A minibinder against a Roseobacteraceae acyl-CoA thioesterase

The binder covered a surface of this Roseobacteraceae acyl-CoA thioesterase made up of an exposed strand edge, a neighbouring helix rich in aromatic residues, and the loop leading into that helix. All structures and binding outcomes here were predicted, and none was measured.

Target: MDDVFQHTIKVLFQHCDPAGIVFYPRYFEMVNQTVEEWHEVGLGHSFAQMHLERGHGVPTVSIGAEFSAPSKMGDVLTWRLHVTKLGRTSAHLHVEAHCAEELRMTATPVLVSVDMSTGRPVPWPDAMRSRITTFLQSKQL

Starting binder, 67 residues: PSFDLDFTGKTPEEALKLLLEVQREAYEAWYKGGGKMSIKITADPKTAHLLFEVIDRFIKLYERRFQ

In silico complex, binder last:
Amino acid sequence: MDDVFQHTIKVLFQHCDPAGIVFYPRYFEMVNQTVEEWHEVGLGHSFAQMHLERGHGVPTVSIGAEFSAPSKMGDVLTWRLHVTKLGRTSAHLHVEAHCAEELRMTATPVLVSVDMSTGRPVPWPDAMRSRITTFLQSKQL
Amino acid sequence: PSFDLDFTGKTPEEALKLLLEVQREAYEAWYKGGGKMSIKITADPKTAHLLFEVIDRFIKLYERRFQ
């Protein structure tokens, strides 16, 4: 089953430099928004609920980004996210942004499940792990 | 071009300096190089909070220059 989380972000004035193209670090904000939306909509666990009710955080410990072409004010970016590897305390993600069919940016965030009170890695809660697995892309015959 | 930034063991100010040191070359790649570049940012669980905090500081610094 190919489960990919998808949403759109329209490029607004606030994302752009005076030339009307996206200031490139804004893509990292959009990636982070996509990850947060994925938790809430795709996994059923908002960051607010995780942080406030369970003391559970999912910080990003690394992110690779490849920028392929600029985006401009008014562009509608389609963001697609899937899981490439799921460890006991980590998740590796693949995130892409397209405008129409043109690739604009690819990101490879790595998340770690942590207890916010200690800062230590902890296993993904079983229910959440089960939901994360539905987004795991497996390359099989 | 490719930029590899290691925030491990850095203060927020030190991490921001790493971004600022590559900013000119990254800006050139973005505006004159057709928007083709790679950026890798690495931290560890203890410093992971710095990743987006520093990016936010960098954005806000440059937004003031847009005015």

The binder's second strand paired with the target's strand from V61 to F67. Its first helix lay against target Y24 and the nearby loop, and its second ran across target F23, P25, R26 and F28. Each step was made on the best design so far and compared with it.

1. I39K+T42I was predicted to bind far worse, and the variant could not be placed on the target with confidence. Both positions lay on the binder's pairing strand. I39 had nestled among target Y24, F28 and F67, whereas T42 only grazed the target. Forcing a charged lysine into that aromatic cluster was the likelier problem. The starting design was kept.

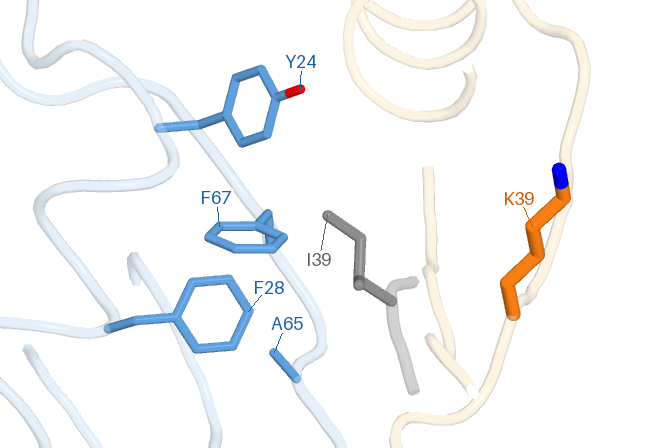
I39K laid onto the earlier design's pose, with the old side chain gray, the new one orange, and target Y24, F28, A65 and F67 blue. In every panel, a dashed line is a polar contact in that particular model; a bond that most other predictions lack is treated as absent in the text.

2. Q23N+Y27E, in the first helix, was predicted to bind better. Q23 had made no lasting contact, but the shorter asparagine hydrogen-bonded to target Y24. Binder position 27 had no stable partner before or after. The new bond was a plausible source of the gain, though the substitutions were not separated. Both were carried forward.

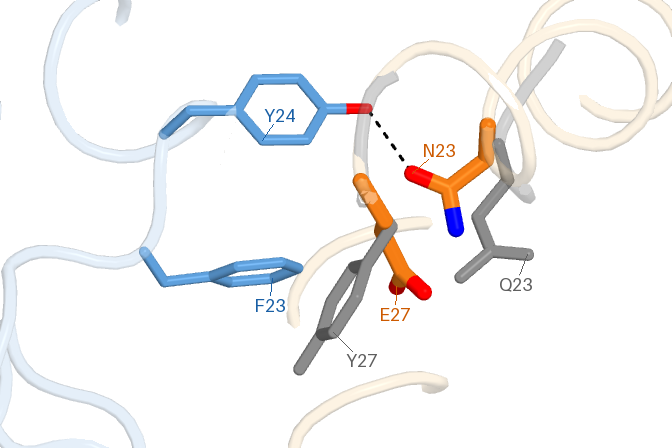
Q23N+Y27E near target F23 and Y24.

3. F52H+F58L, in the second helix, was computed to be unfavorable and was dropped. F52 had rested against target F28, N32 and T60; histidine traded that packing for a hydrogen bond to N32. At binder position 58, leucine kept target P25 but lost F23. One polar bond probably could not repay the lost nonpolar contact.

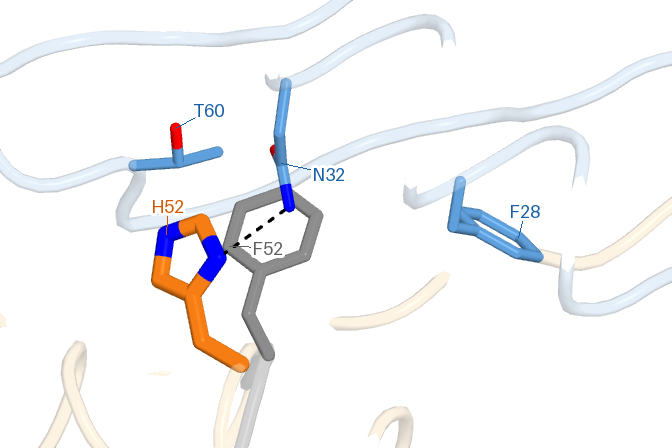
F52H with target F28, N32 and T60.

4. K36L+I41E was predicted to bind far worse and was discarded. In the loop before the binder's pairing strand, leucine touched target S68 but lacked lysine's hydrogen bond to its backbone. On the strand, E41 kept the backbone pairing with target I63 but lost isoleucine's contact with F28. A carboxylate is costly to bury in such nonpolar surroundings, making it the main suspect.

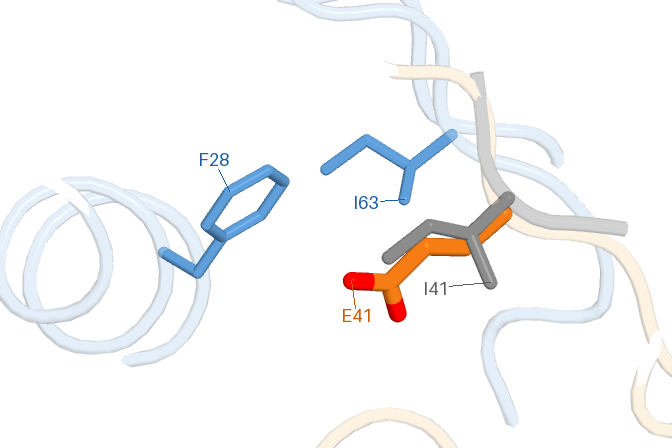
I41E with target F28 and I63.

5. W30S+Y31H, in the first helix, was computed to be unfavorable and was not kept. The tryptophan had spanned target I21, Y24, Y27, F67 and P70 and hydrogen-bonded to the V22 backbone. Serine reached only Y24. H31 preserved the tyrosine's hydrogen bond to target D17, with less packing. Vacating the tryptophan's broad pocket probably cost the most.

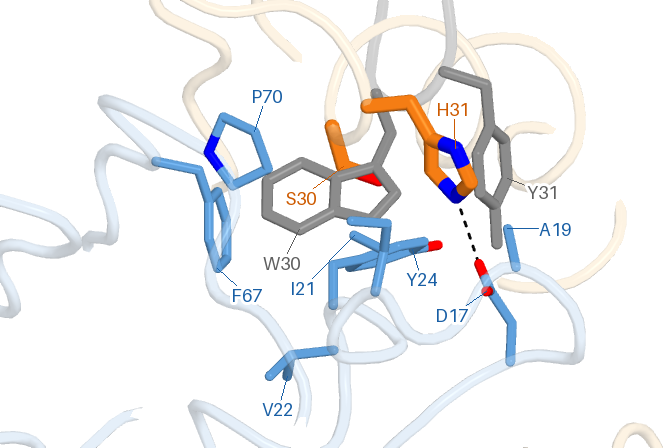
W30S+Y31H among target D17, A19, I21, V22, Y24, F67 and P70.

6. For I59F+E63S, in the second helix, the prediction was far worse binding, and the pair was dropped. I59 had fitted against target P25, R26 and E29, while phenylalanine touched only R26. Serine, short and neutral, gave up the salt bridge from binder E63 to target R26. Binder W30 also lost part of its grip, suggesting a wider disturbance.

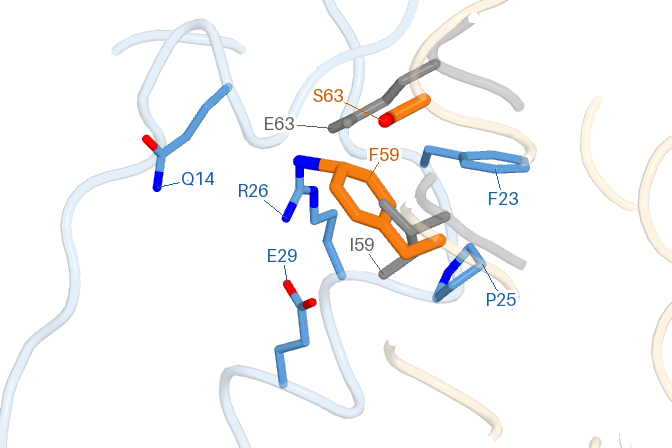
I59F+E63S near target Q14, F23, P25, R26 and E29.

7. T42N+I59F was predicted to bind far worse and was set aside. On the strand, N42 gained a hydrogen bond to target S62, and this time F59 retained the isoleucine's partners, so the local contacts did not explain the result. With I59F common to this step and the last, I suspect the ring was too bulky for its site, even with the salt bridge available.

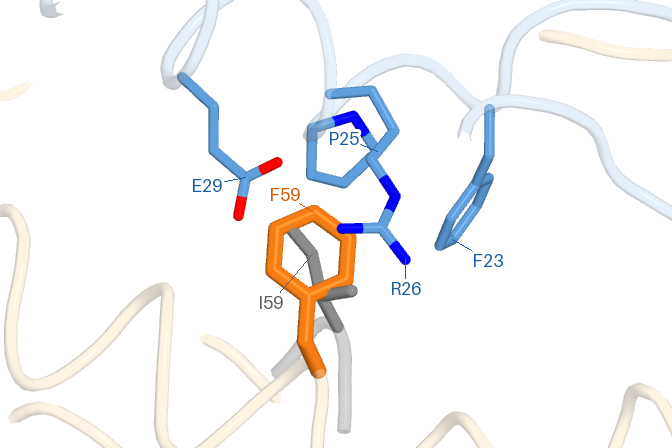
I59F with target F23, P25, R26 and E29.

8. A26Y+S38H was computed to be strongly unfavorable and was rejected. In the first helix, tyrosine touched target Y24 as alanine had, but the neighbouring hydrogen bond from binder N23 disappeared. On the strand, histidine leaned on target E66 without serine's hydrogen bond. A large ring may have crowded a close approach, though either substitution could have contributed.

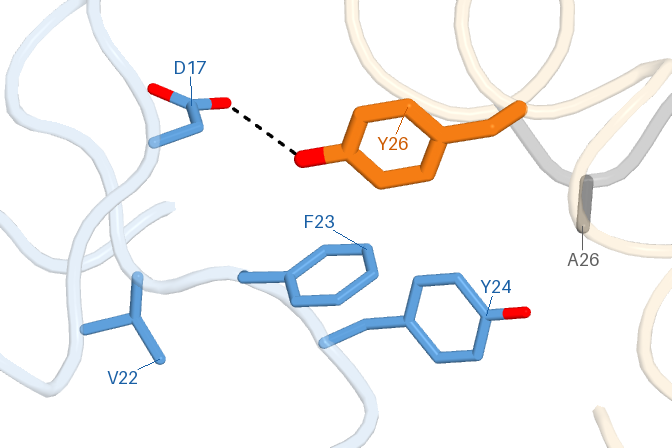
A26Y near target D17, V22, F23 and Y24.

9. L51I+Y62H, in the second helix, was predicted to bind better. Isoleucine kept leucine's contacts with target T60 and I63 and let go of S62, while histidine lay on target F23 as tyrosine had. Elsewhere, binder K40 gained contact with target G64, and binder I55 with target P25. The binder may have seated more closely, but neither substitution could be credited alone. This became the best design so far.

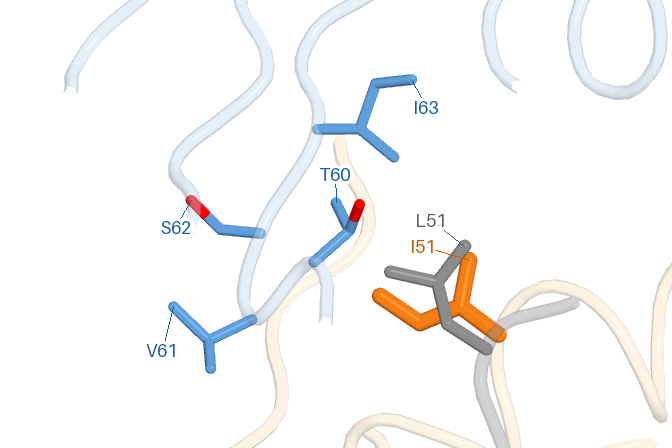
L51I along target T60, V61, S62 and I63.

10. K36R+T42V was computed to be neutral, so the best design so far stood. The loop arginine rested on target S68 in place of lysine's backbone hydrogen bond, and the strand valine made contact with target S62. That hydrogen bond thus looked dispensable, which strengthened the case against I41E in step 4.

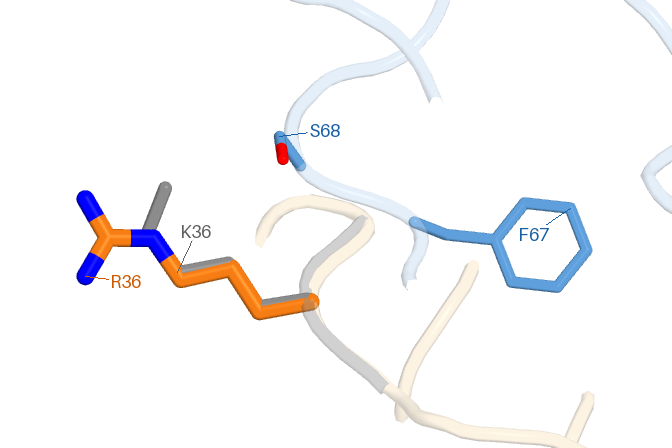
K36R beside target F67 and S68.

11. M37N+I59V was predicted to bind far worse and was dropped. On the strand, asparagine maintained the backbone pairing with target F67 but lost methionine's packing against Y24 and F67. In the second helix, valine held only target R26, where isoleucine had also reached F23, P25 and E29. Both substitutions removed nonpolar contact, and they may have shared the cost.

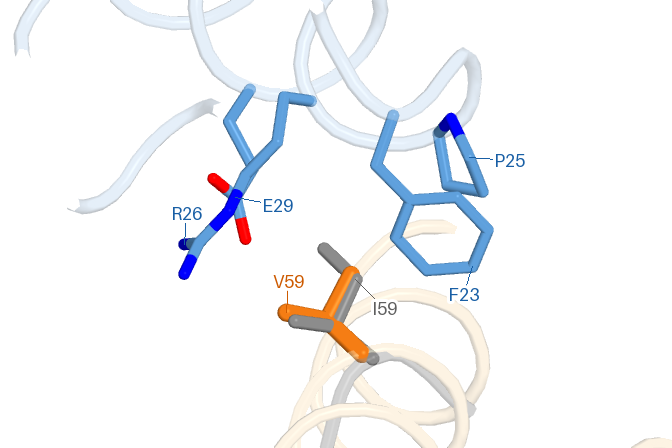
I59V with target F23, P25, R26 and E29.

12. F58Q+F66M, in the second helix, left predicted binding about the same and was not adopted. Glutamine kept target P25 and replaced the ring's packing on F23 and Y24 with a hydrogen bond to Y24. Methionine covered target P18 as phenylalanine had. Neither ring seemed essential, which pointed toward F52H in step 3.

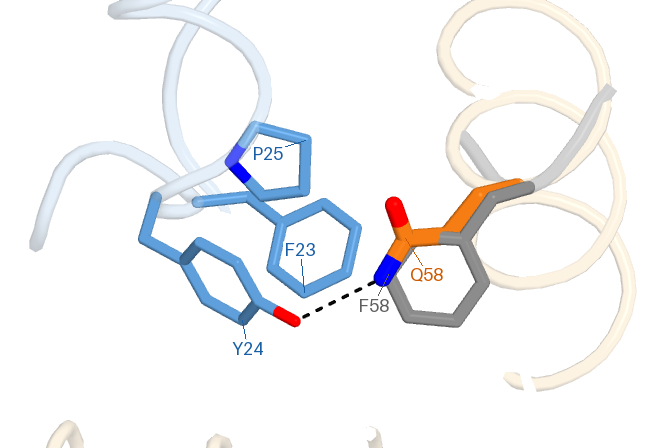
F58Q with target F23, Y24 and P25.

13. I41V+F52Y was computed to make little difference and was not carried forward. Valine kept the strand pairing with target I63 but no longer reached F28. In the second helix, tyrosine still packed against target F28 and N32, lost T60, and added a hydrogen bond to the F28 backbone. Both substitutions preserved the character of the side chain, which probably explained the tolerance.

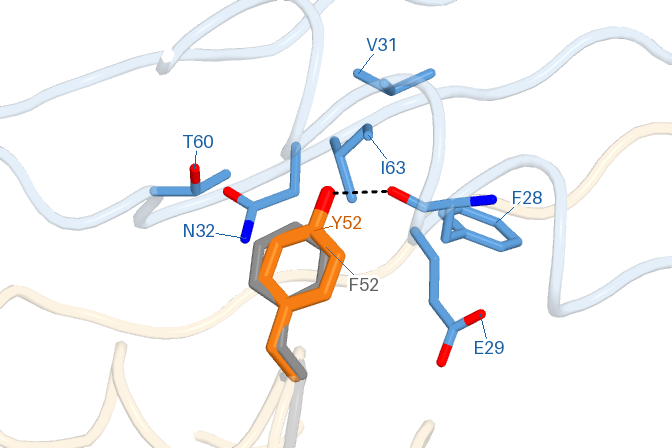
F52Y among target F28, E29, V31, N32, T60 and I63.

14. P45A+I55V was predicted to bind about as well, leaving the best design so far in place. In the loop after the binder's strand, alanine only brushed target V61, where proline had packed. In the second helix, valine retained both target P25 and F28, apparently an adequate stand-in for isoleucine.

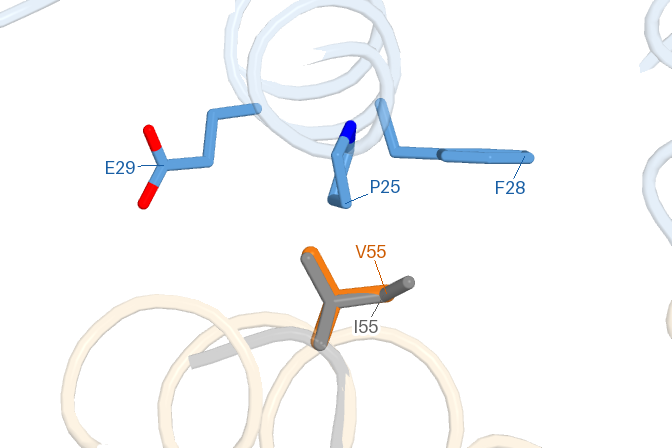
I55V with target P25, F28 and E29.

15. F52V+I55L, in the second helix, was computed to be unfavorable and was discarded. V52 lost target F28 and T60 and scarcely reached N32. L55 held target F28 but lost P25. Valine was probably too small to replace the ring, and leucine's different branching may have added to the loss.

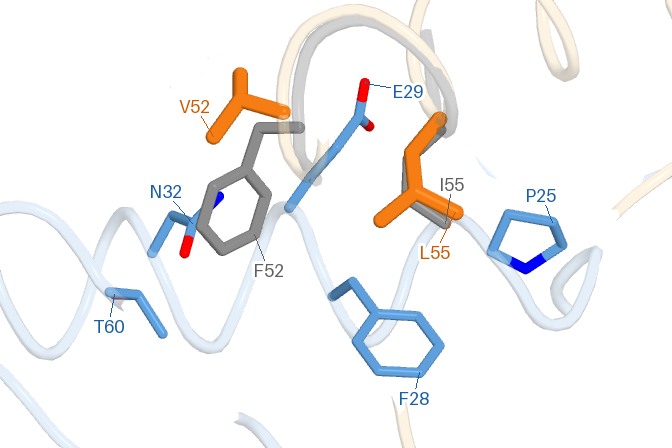
F52V+I55L near target P25, F28, E29, N32 and T60.

16. W30I+T42Y was predicted to bind worse and was not kept. In the first helix, isoleucine reached only target Y24 and F67 and could not supply tryptophan's hydrogen bond, while binder Y31 lost its hold on target D17. On the strand, Y42 remained as peripheral as threonine. Together with step 5, this suggested that the pocket needed tryptophan's size and hydrogen-bond donor as well as hydrophobicity.

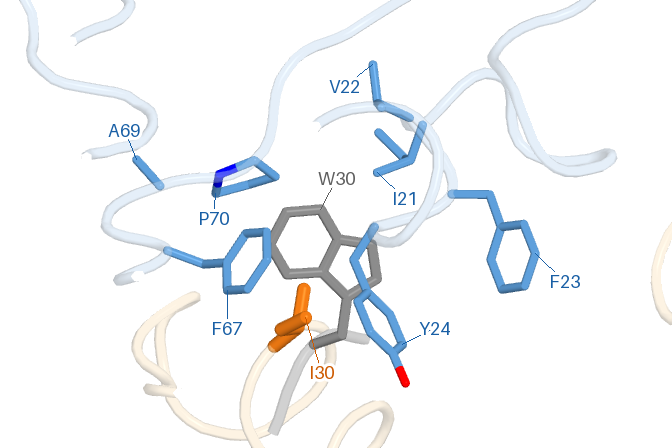
W30I among target I21, V22, F23, Y24, F67, A69 and P70.

The best design overall came from step 9 and carried Q23N+Y27E+L51I+Y62H. It was predicted to bind far better than the start, with a confidently modelled interface.

Final binder: PSFDLDFTGKTPEEALKLLLEVNREAEEAWYKGGGKMSIKITADPKTAHLIFEVIDRFIKLHERRFQ

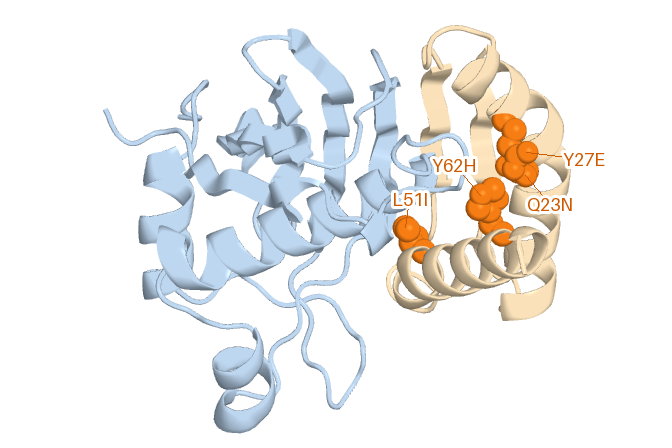
The final complex, with the target pale blue, the binder pale orange, and side chains that differ from the start as orange spheres.

For this target, the predictions favored a binder strand paired along V61 to F67, with nonpolar side chains at binder positions 37, 39 and 41 facing the target's Y24, F28 and F67 cluster. In the binder's first helix, they favored tryptophan at 30, a small residue at 26, and hydrogen-bonding groups at 23 and 31 for target Y24 and D17. In the second, they favored phenylalanine or tyrosine at 52, isoleucine or valine at 55, isoleucine at 59, and glutamate at 63 opposite target R26, with I51 and H62 favored as a pair. Binder positions 36, 42, 45, 58 and 66 accepted at least one alternative. Since substitutions always came in pairs, these assignments remain inferences. The predictions argued against charges at binder positions 39 and 41, bulky rings at 26 and 59, and smaller side chains at 30, 37, 52 and 59.